# Designing a minibinder for a glutaredoxin domain-containing protein

The target is a glutaredoxin domain-containing protein from the Bacteroidota/Chlorobiota group.

Target sequence: MEKASKNYVLLYKSNSGQGECSLQNILSAAKKFEKVNVLVADVSTVRDIHTHYNITSSPSLLIFEGERFINVVKGCNDPAYYISLFEESYFHPVFQKEETKQKRVTLYSTPSCSWCNVLKNHLKASNIRFTEVDVSQNQEAAEQMVRRSGQRGVPQTDIDGQIIVGFDKNKINSLLGIQ

Starting binder: SALTLSEIRKAYKGRIRIVEVNGRQYLLAKDKDGKIHLYALDEDPNSLPMIFDSEEEAEEFLKELQ

Modelled complex:
């Protein structure tokens, strides 16, 4: 599943004017975008989705980033509205800078540390902005790292004040929303 | 300072494995919670490990190193 891409789920009722309106307009707009995927569910036959997300009306267009629920757009809107919505997702998937996070990330490293380099590449590939601190060139930062974590080695990652010792990939991914 | 292989084997009581990838030696050690620590044995003694939730994840990473 792509981390920076948005996924769309339309909950609608067949045999409703608003449902058919939204279905037609959303699918028409989505055809203009090769990477926009819209899943369609008829709520008369698919019951678990709308109760899980506390959706009380149809049509409703659910917006996800990866597996994370972002928002819902209710009712039937113009095709132009949906084109504009999809343009934002398509045009700026990486530029949005992961709107769902503003966490401050600091990586303590040295140039000779293999797992530090692997961790840096992982963060970069996941579009995570971070400050790198080379503890071999900054004794004060190294001492502060040790005072905070009780550990002398690298890598260590500070995520909004929580320090992770070593490259614990699943823990870092969980804290940063990386899948 | 770095632990010798003998000291590591004593500390982990046989929950270790040594593998070689592209001429470099790595140590996998399973901790008490079942997590896998992966050390690069020929690096700075202050190098901390990668940590995986399972042996399968660690093995997949090692395949990617090749």

All structures here are predicted, and each effect is computed at the binding interface rather than measured.

## The binder's central loop and its surroundings

What does A40P/N46Y do to the starting binder? Predicted affinity is about the same, so the start remains the current lead. Pro40, in strand 3, rests against target Trp115 as alanine does. In the loop that follows, Tyr46 keeps asparagine's backbone hydrogen bond with target Val154 and adds packing against target Arg152. Elsewhere, the binder gains one hydrogen bond and loses another.

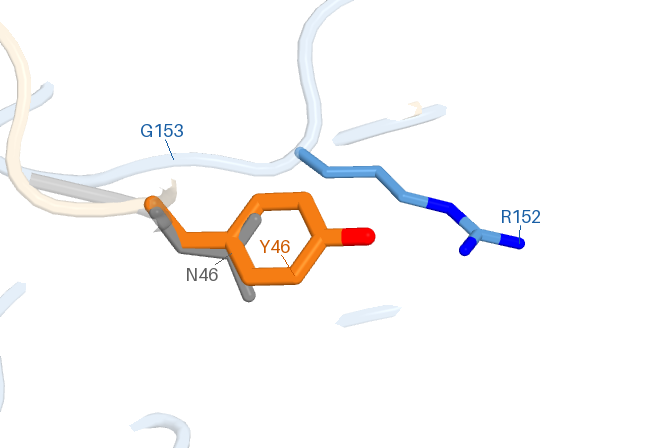
N46Y is shown beside target Arg152 and Gly153, with the old side chain in gray, the new one in orange and target residues in blue. Throughout, dashed lines are the polar contacts of just the one model drawn; the text counts only contacts that most of the models share.

How does A2P/E43D fare? This step is computed to be favorable and becomes the current lead. Binder Ala2 has no steady contact, whereas Pro2 touches target Val165 and hydrogen-bonds through its backbone to target Gln151. Loop residue Asp43 keeps glutamate's hydrogen bonds to target Ser114, which binder Arg24 now also reaches. Rigid proline and a shorter acid may steady these contacts, but their contributions cannot be separated.

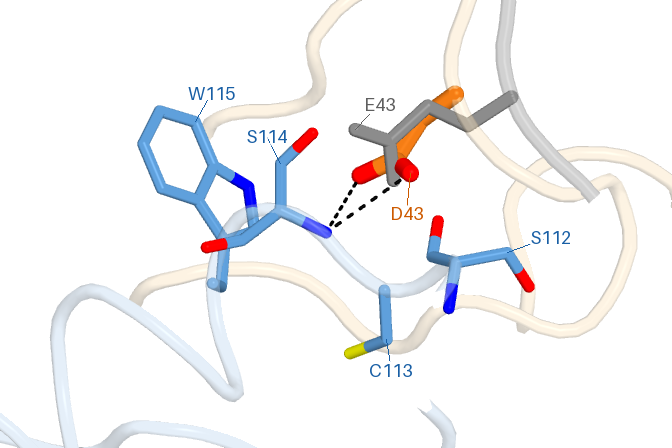
E43D is shown with target Ser112, Cys113, Ser114 and Trp115.

What happens with A40W/L48S? Predicted affinity is much lower, and neither swap is kept. Binder Leu48 spreads across target Gln151, Gly153, Val154, Pro155, Val165 and Gly166. Serine adds hydrogen bonds to the target backbone but packs against only Gly153 and Val154, suggesting that polar bonds replace nonpolar bulk poorly here. Binder Trp40, now against target Ser114, may share the blame, since binder Arg24 loses its bond there.

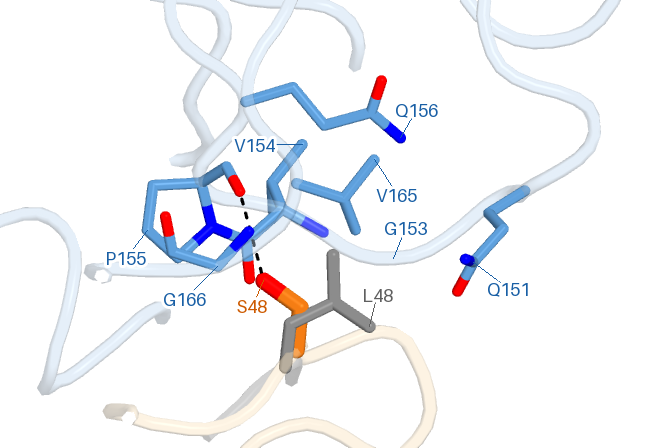
L48S appears among target residues including Gly153, Val154, Pro155 and Gly166.

How does L41M/N46Y compare? Predicted affinity is essentially unchanged, and the current lead stands. Binder loop position 41 makes no lasting contact as either leucine or methionine. Tyr46 retains the backbone bond with target Val154, this time without packing against target Arg152.

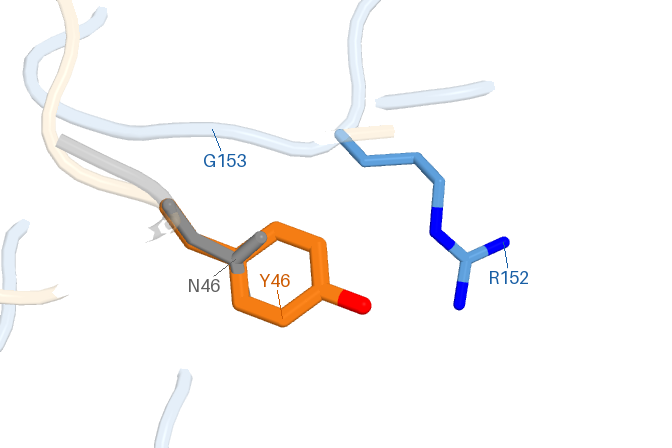
N46Y is drawn near target Arg152 and Gly153.

What comes of I16R/N46Y? Predicted affinity is much higher, and both swaps join the current lead. Binder Tyr46 keeps its backbone bond and lies against target Arg152, a reasonable partner for an aromatic ring. Position 16, in strand 1, has no steady target contact before or after. Because the same tyrosine packing accompanies no gain in A40P/N46Y, Arg16 may help indirectly, but the contacts do not explain so large a change.

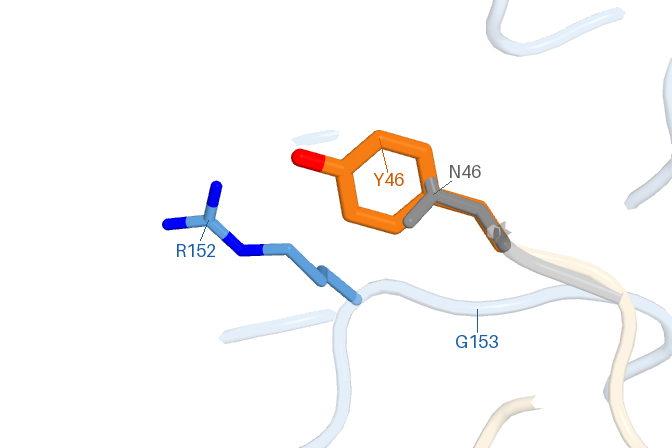
Target Arg152 and Gly153 are shown alongside N46Y.

## The central loop and its flanking strands

What is the effect of K35D/L48I? It is computed to be strongly unfavorable, so the current lead stays. In strand 3, Asp35 gives up lysine's salt bridge with target Asp168, as expected when the charge is reversed. Binder Ile48, branched closer to the backbone than leucine, loses target Gln151, Pro155 and Val165. The binder also shifts on the target, and either swap could be responsible.

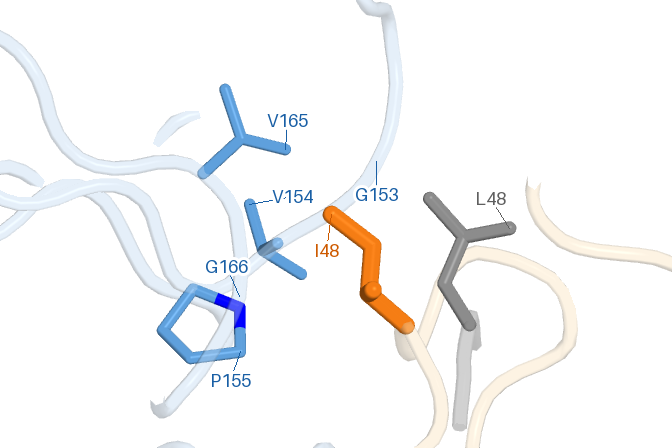
L48I is shown near target Gly153, Val154 and Gly166, with the old binder overlaid on the new pose.

Where does L48A/I51L leave the design? Predicted affinity is lower, and the pair is dropped. Of its six target packing partners, position 48 retains only Gly153 and Val154. In strand 4, Leu51 preserves isoleucine's backbone bond with target Phe167 and its contact with target Asp168, making the small alanine the likelier cause.

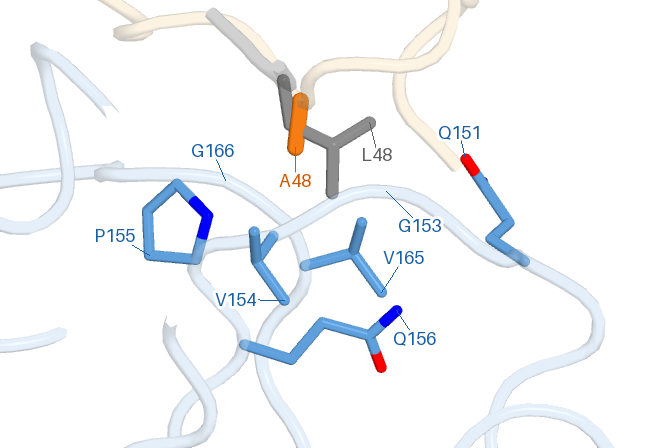
L48A is shown with target residues including Gln151, Val154, Pro155 and Val165.

## The first helix and the surface around target Trp115

What does E7S/L38I do? This step is computed to be very unfavorable and is set aside. In helix 1, the shorter Ser7 lacks glutamate's hydrogen bond to target Gln151. In strand 3, Ile38 keeps the backbone bond to target Trp115 but loses leucine's packing there, suggesting that side-chain shape matters beside this ring. Binder Pro2 also loses its contacts.

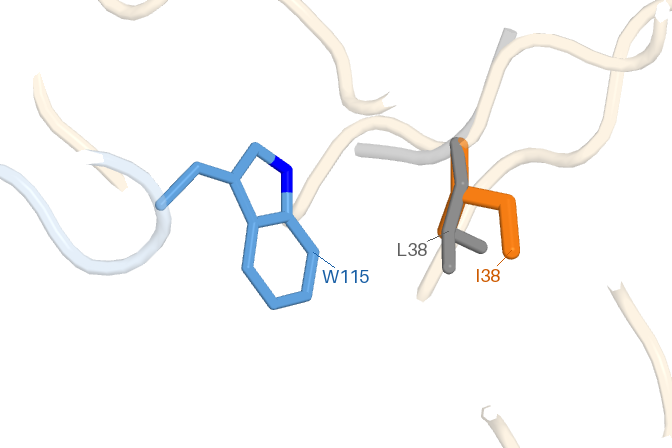
L38I is drawn beside target Trp115.

How does the binder respond to T4L/E7L? Its predicted affinity is lower, leaving the current lead in place. Loop residue Thr4 only grazes target Gln151 and Gly153, and neither new leucine makes steady contact. A leucine side chain cannot supply Glu7's hydrogen bond to target Gln151, and binder Pro2 and Leu48 lose hold of that residue too.

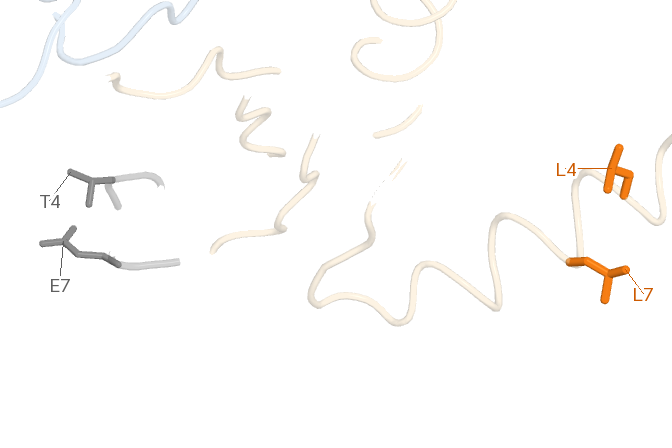
T4L/E7L is shown with the old binder overlaid on the new pose and no target residue near enough to draw.

What follows from D44Q/E57H? Predicted affinity is far lower, and both swaps are discarded. Loop residue Asp44 packs against and hydrogen-bonds to target Ser112, while Gln44 offers only a backbone bond. In helix 2, His57 merely brushes target Asn170, which glutamate hydrogen-bonds. Either acid may matter as a hydrogen-bond acceptor, and the backbone bond from binder Tyr46 to target Val154 also disappears.

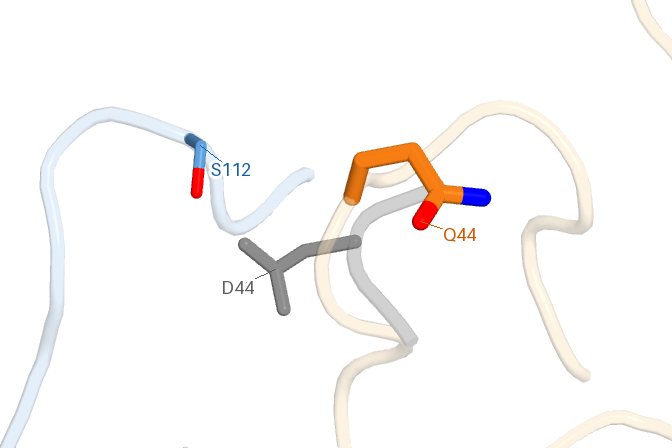
D44Q appears next to target Ser112.

How does E7N/D43N turn out? It is computed to be strongly unfavorable and is not carried forward. Binder Asn7 loses the bond to target Gln151, and Asn43 loses both bonds to target Ser114. Binder Asp42 takes over at Ser114, which hints that this spot prefers a carboxylate to a neutral amide. The binder's Pro2 and Arg24 contacts are lost as well.

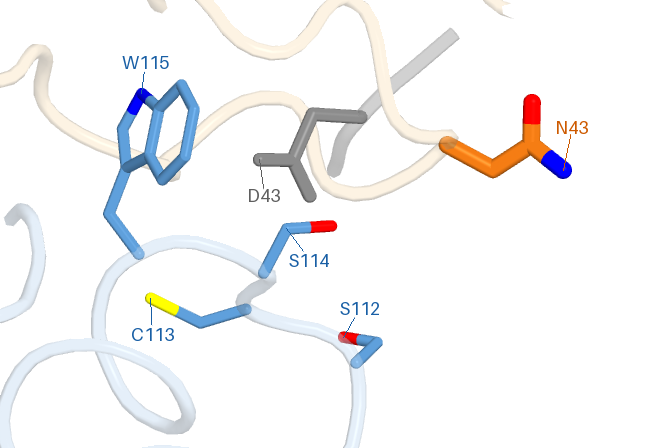
D43N is shown with target Ser112, Cys113, Ser114 and Trp115.

## The second helix and neighboring contacts

What happens under R24H/F61L? Predicted affinity is lower, so the current lead holds. In strand 2, His24 lacks the longer arginine's hydrogen bond to target Ser114. In helix 2, Leu61 still meets target Trp115 but, unlike phenylalanine, misses target Val118. Shorter reach at either position could explain the result.

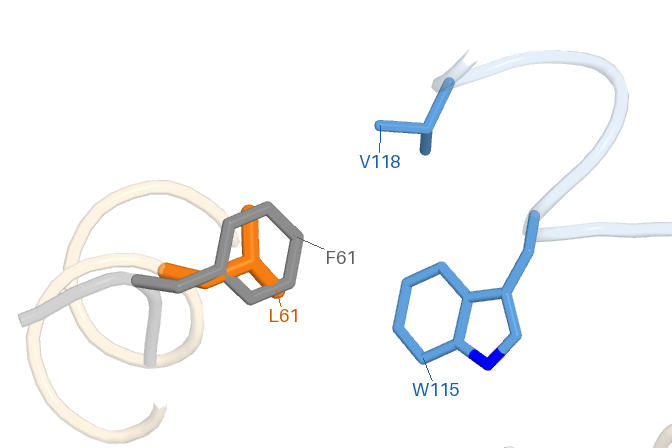
F61L is drawn with target Trp115 and Val118.

What does Y26L/D53S bring? Predicted affinity stays about level, and the swaps are not adopted. In strand 2, Leu26 gives up tyrosine's packing against target Trp115. Loop residue Ser53 keeps the hydrogen bond to target Asn170, loses the packing there, and removes a negative charge near target Asp168. Reduced repulsion may offset the lost packing, or both changes may matter little.

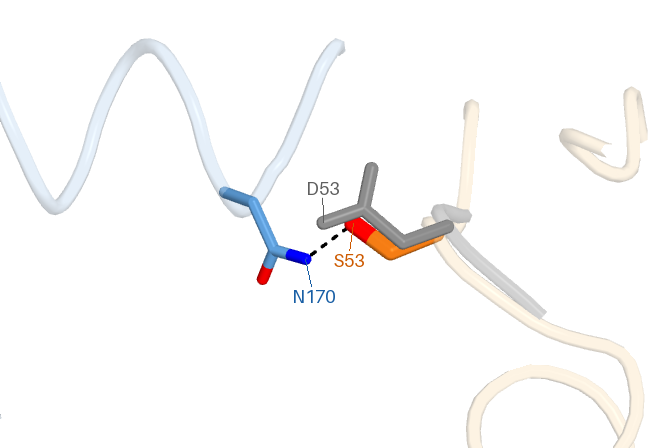
D53S is shown beside target Asn170.

How does S47Y/E57H perform? This step is computed to be very unfavorable, and the current lead remains. Loop residue Ser47 hardly meets the target, whereas Tyr47 hydrogen-bonds to target Thr110 and Ser112 and lies against Ser112, Cys113 and Val154. However, its binder neighbors Asp44 and Tyr46 lose hydrogen bonds, perhaps crowded by the ring. His57 again forfeits the bond to target Asn170, so the tyrosine cannot be singled out.

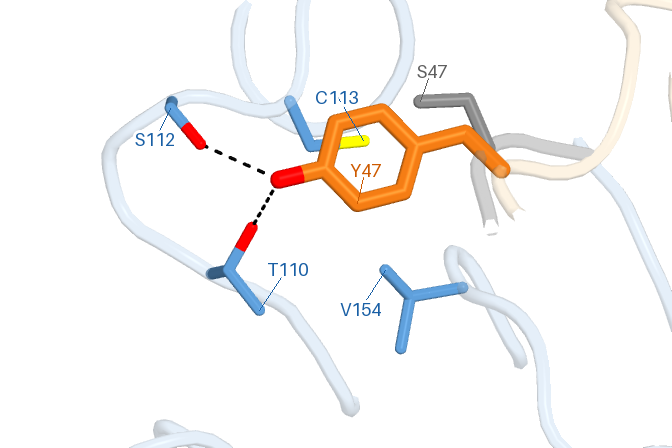
S47Y appears with target Thr110, Ser112, Cys113 and Val154.

What results from L48I/F61V? Predicted affinity is much lower, and neither swap is kept. Binder Ile48 loses target Gln151 and Pro155, while Val61 still touches target Trp115 and Val118. Binder Pro2 disengages, and the hydrogen bonds around target Ser114 rearrange. Both new side chains branch near the backbone and may fit less snugly, though this step isolates neither.

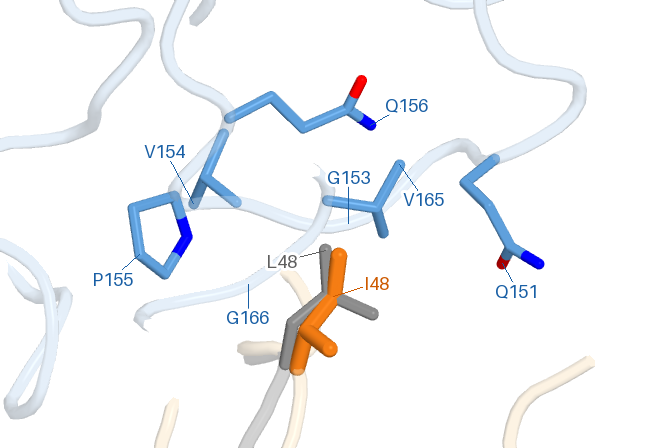
L48I is shown among target residues including Gln151, Val154, Pro155 and Val165.

## The whole interface

The best design overall carries A2P/I16R/E43D/N46Y. Its interface is modelled with confidence, and its predicted affinity is much higher than that of the start.

Final binder: SPLTLSEIRKAYKGRRRIVEVNGRQYLLAKDKDGKIHLYALDDDPYSLPMIFDSEEEAEEFLKELQ

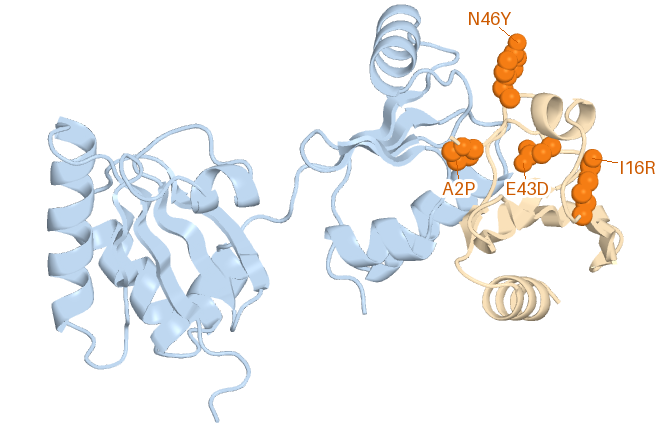
The final complex is shown with the target in pale blue, the binder in pale orange and side chains that differ from the start as orange spheres.

The predictions favor leucine at binder position 48, covering the target patch around Val154, Pro155 and Val165, flanked by backbone bonds to target Val154 and Phe167. Around target Trp115, they favor nonpolar packing from binder Leu38 and Phe61, alongside the untested Met50.

At the polar edges, the favored binder pairs Glu7 with target Gln151, Arg24 and Asp43 with target Ser114, Asp44 with target Ser112, Lys35 with target Asp168, and Glu57 with target Asn170. The computed gains come from Pro2 with Asp43, and Arg16 with Tyr46.

Since every step pairs two swaps, individual preferences remain inferences. Still, the predictions argue against shrinking or rebranching Leu48, shrinking Phe61, reversing the charge of Lys35, or replacing the acids at binder positions 7, 43, 44 and 57 with neutral side chains.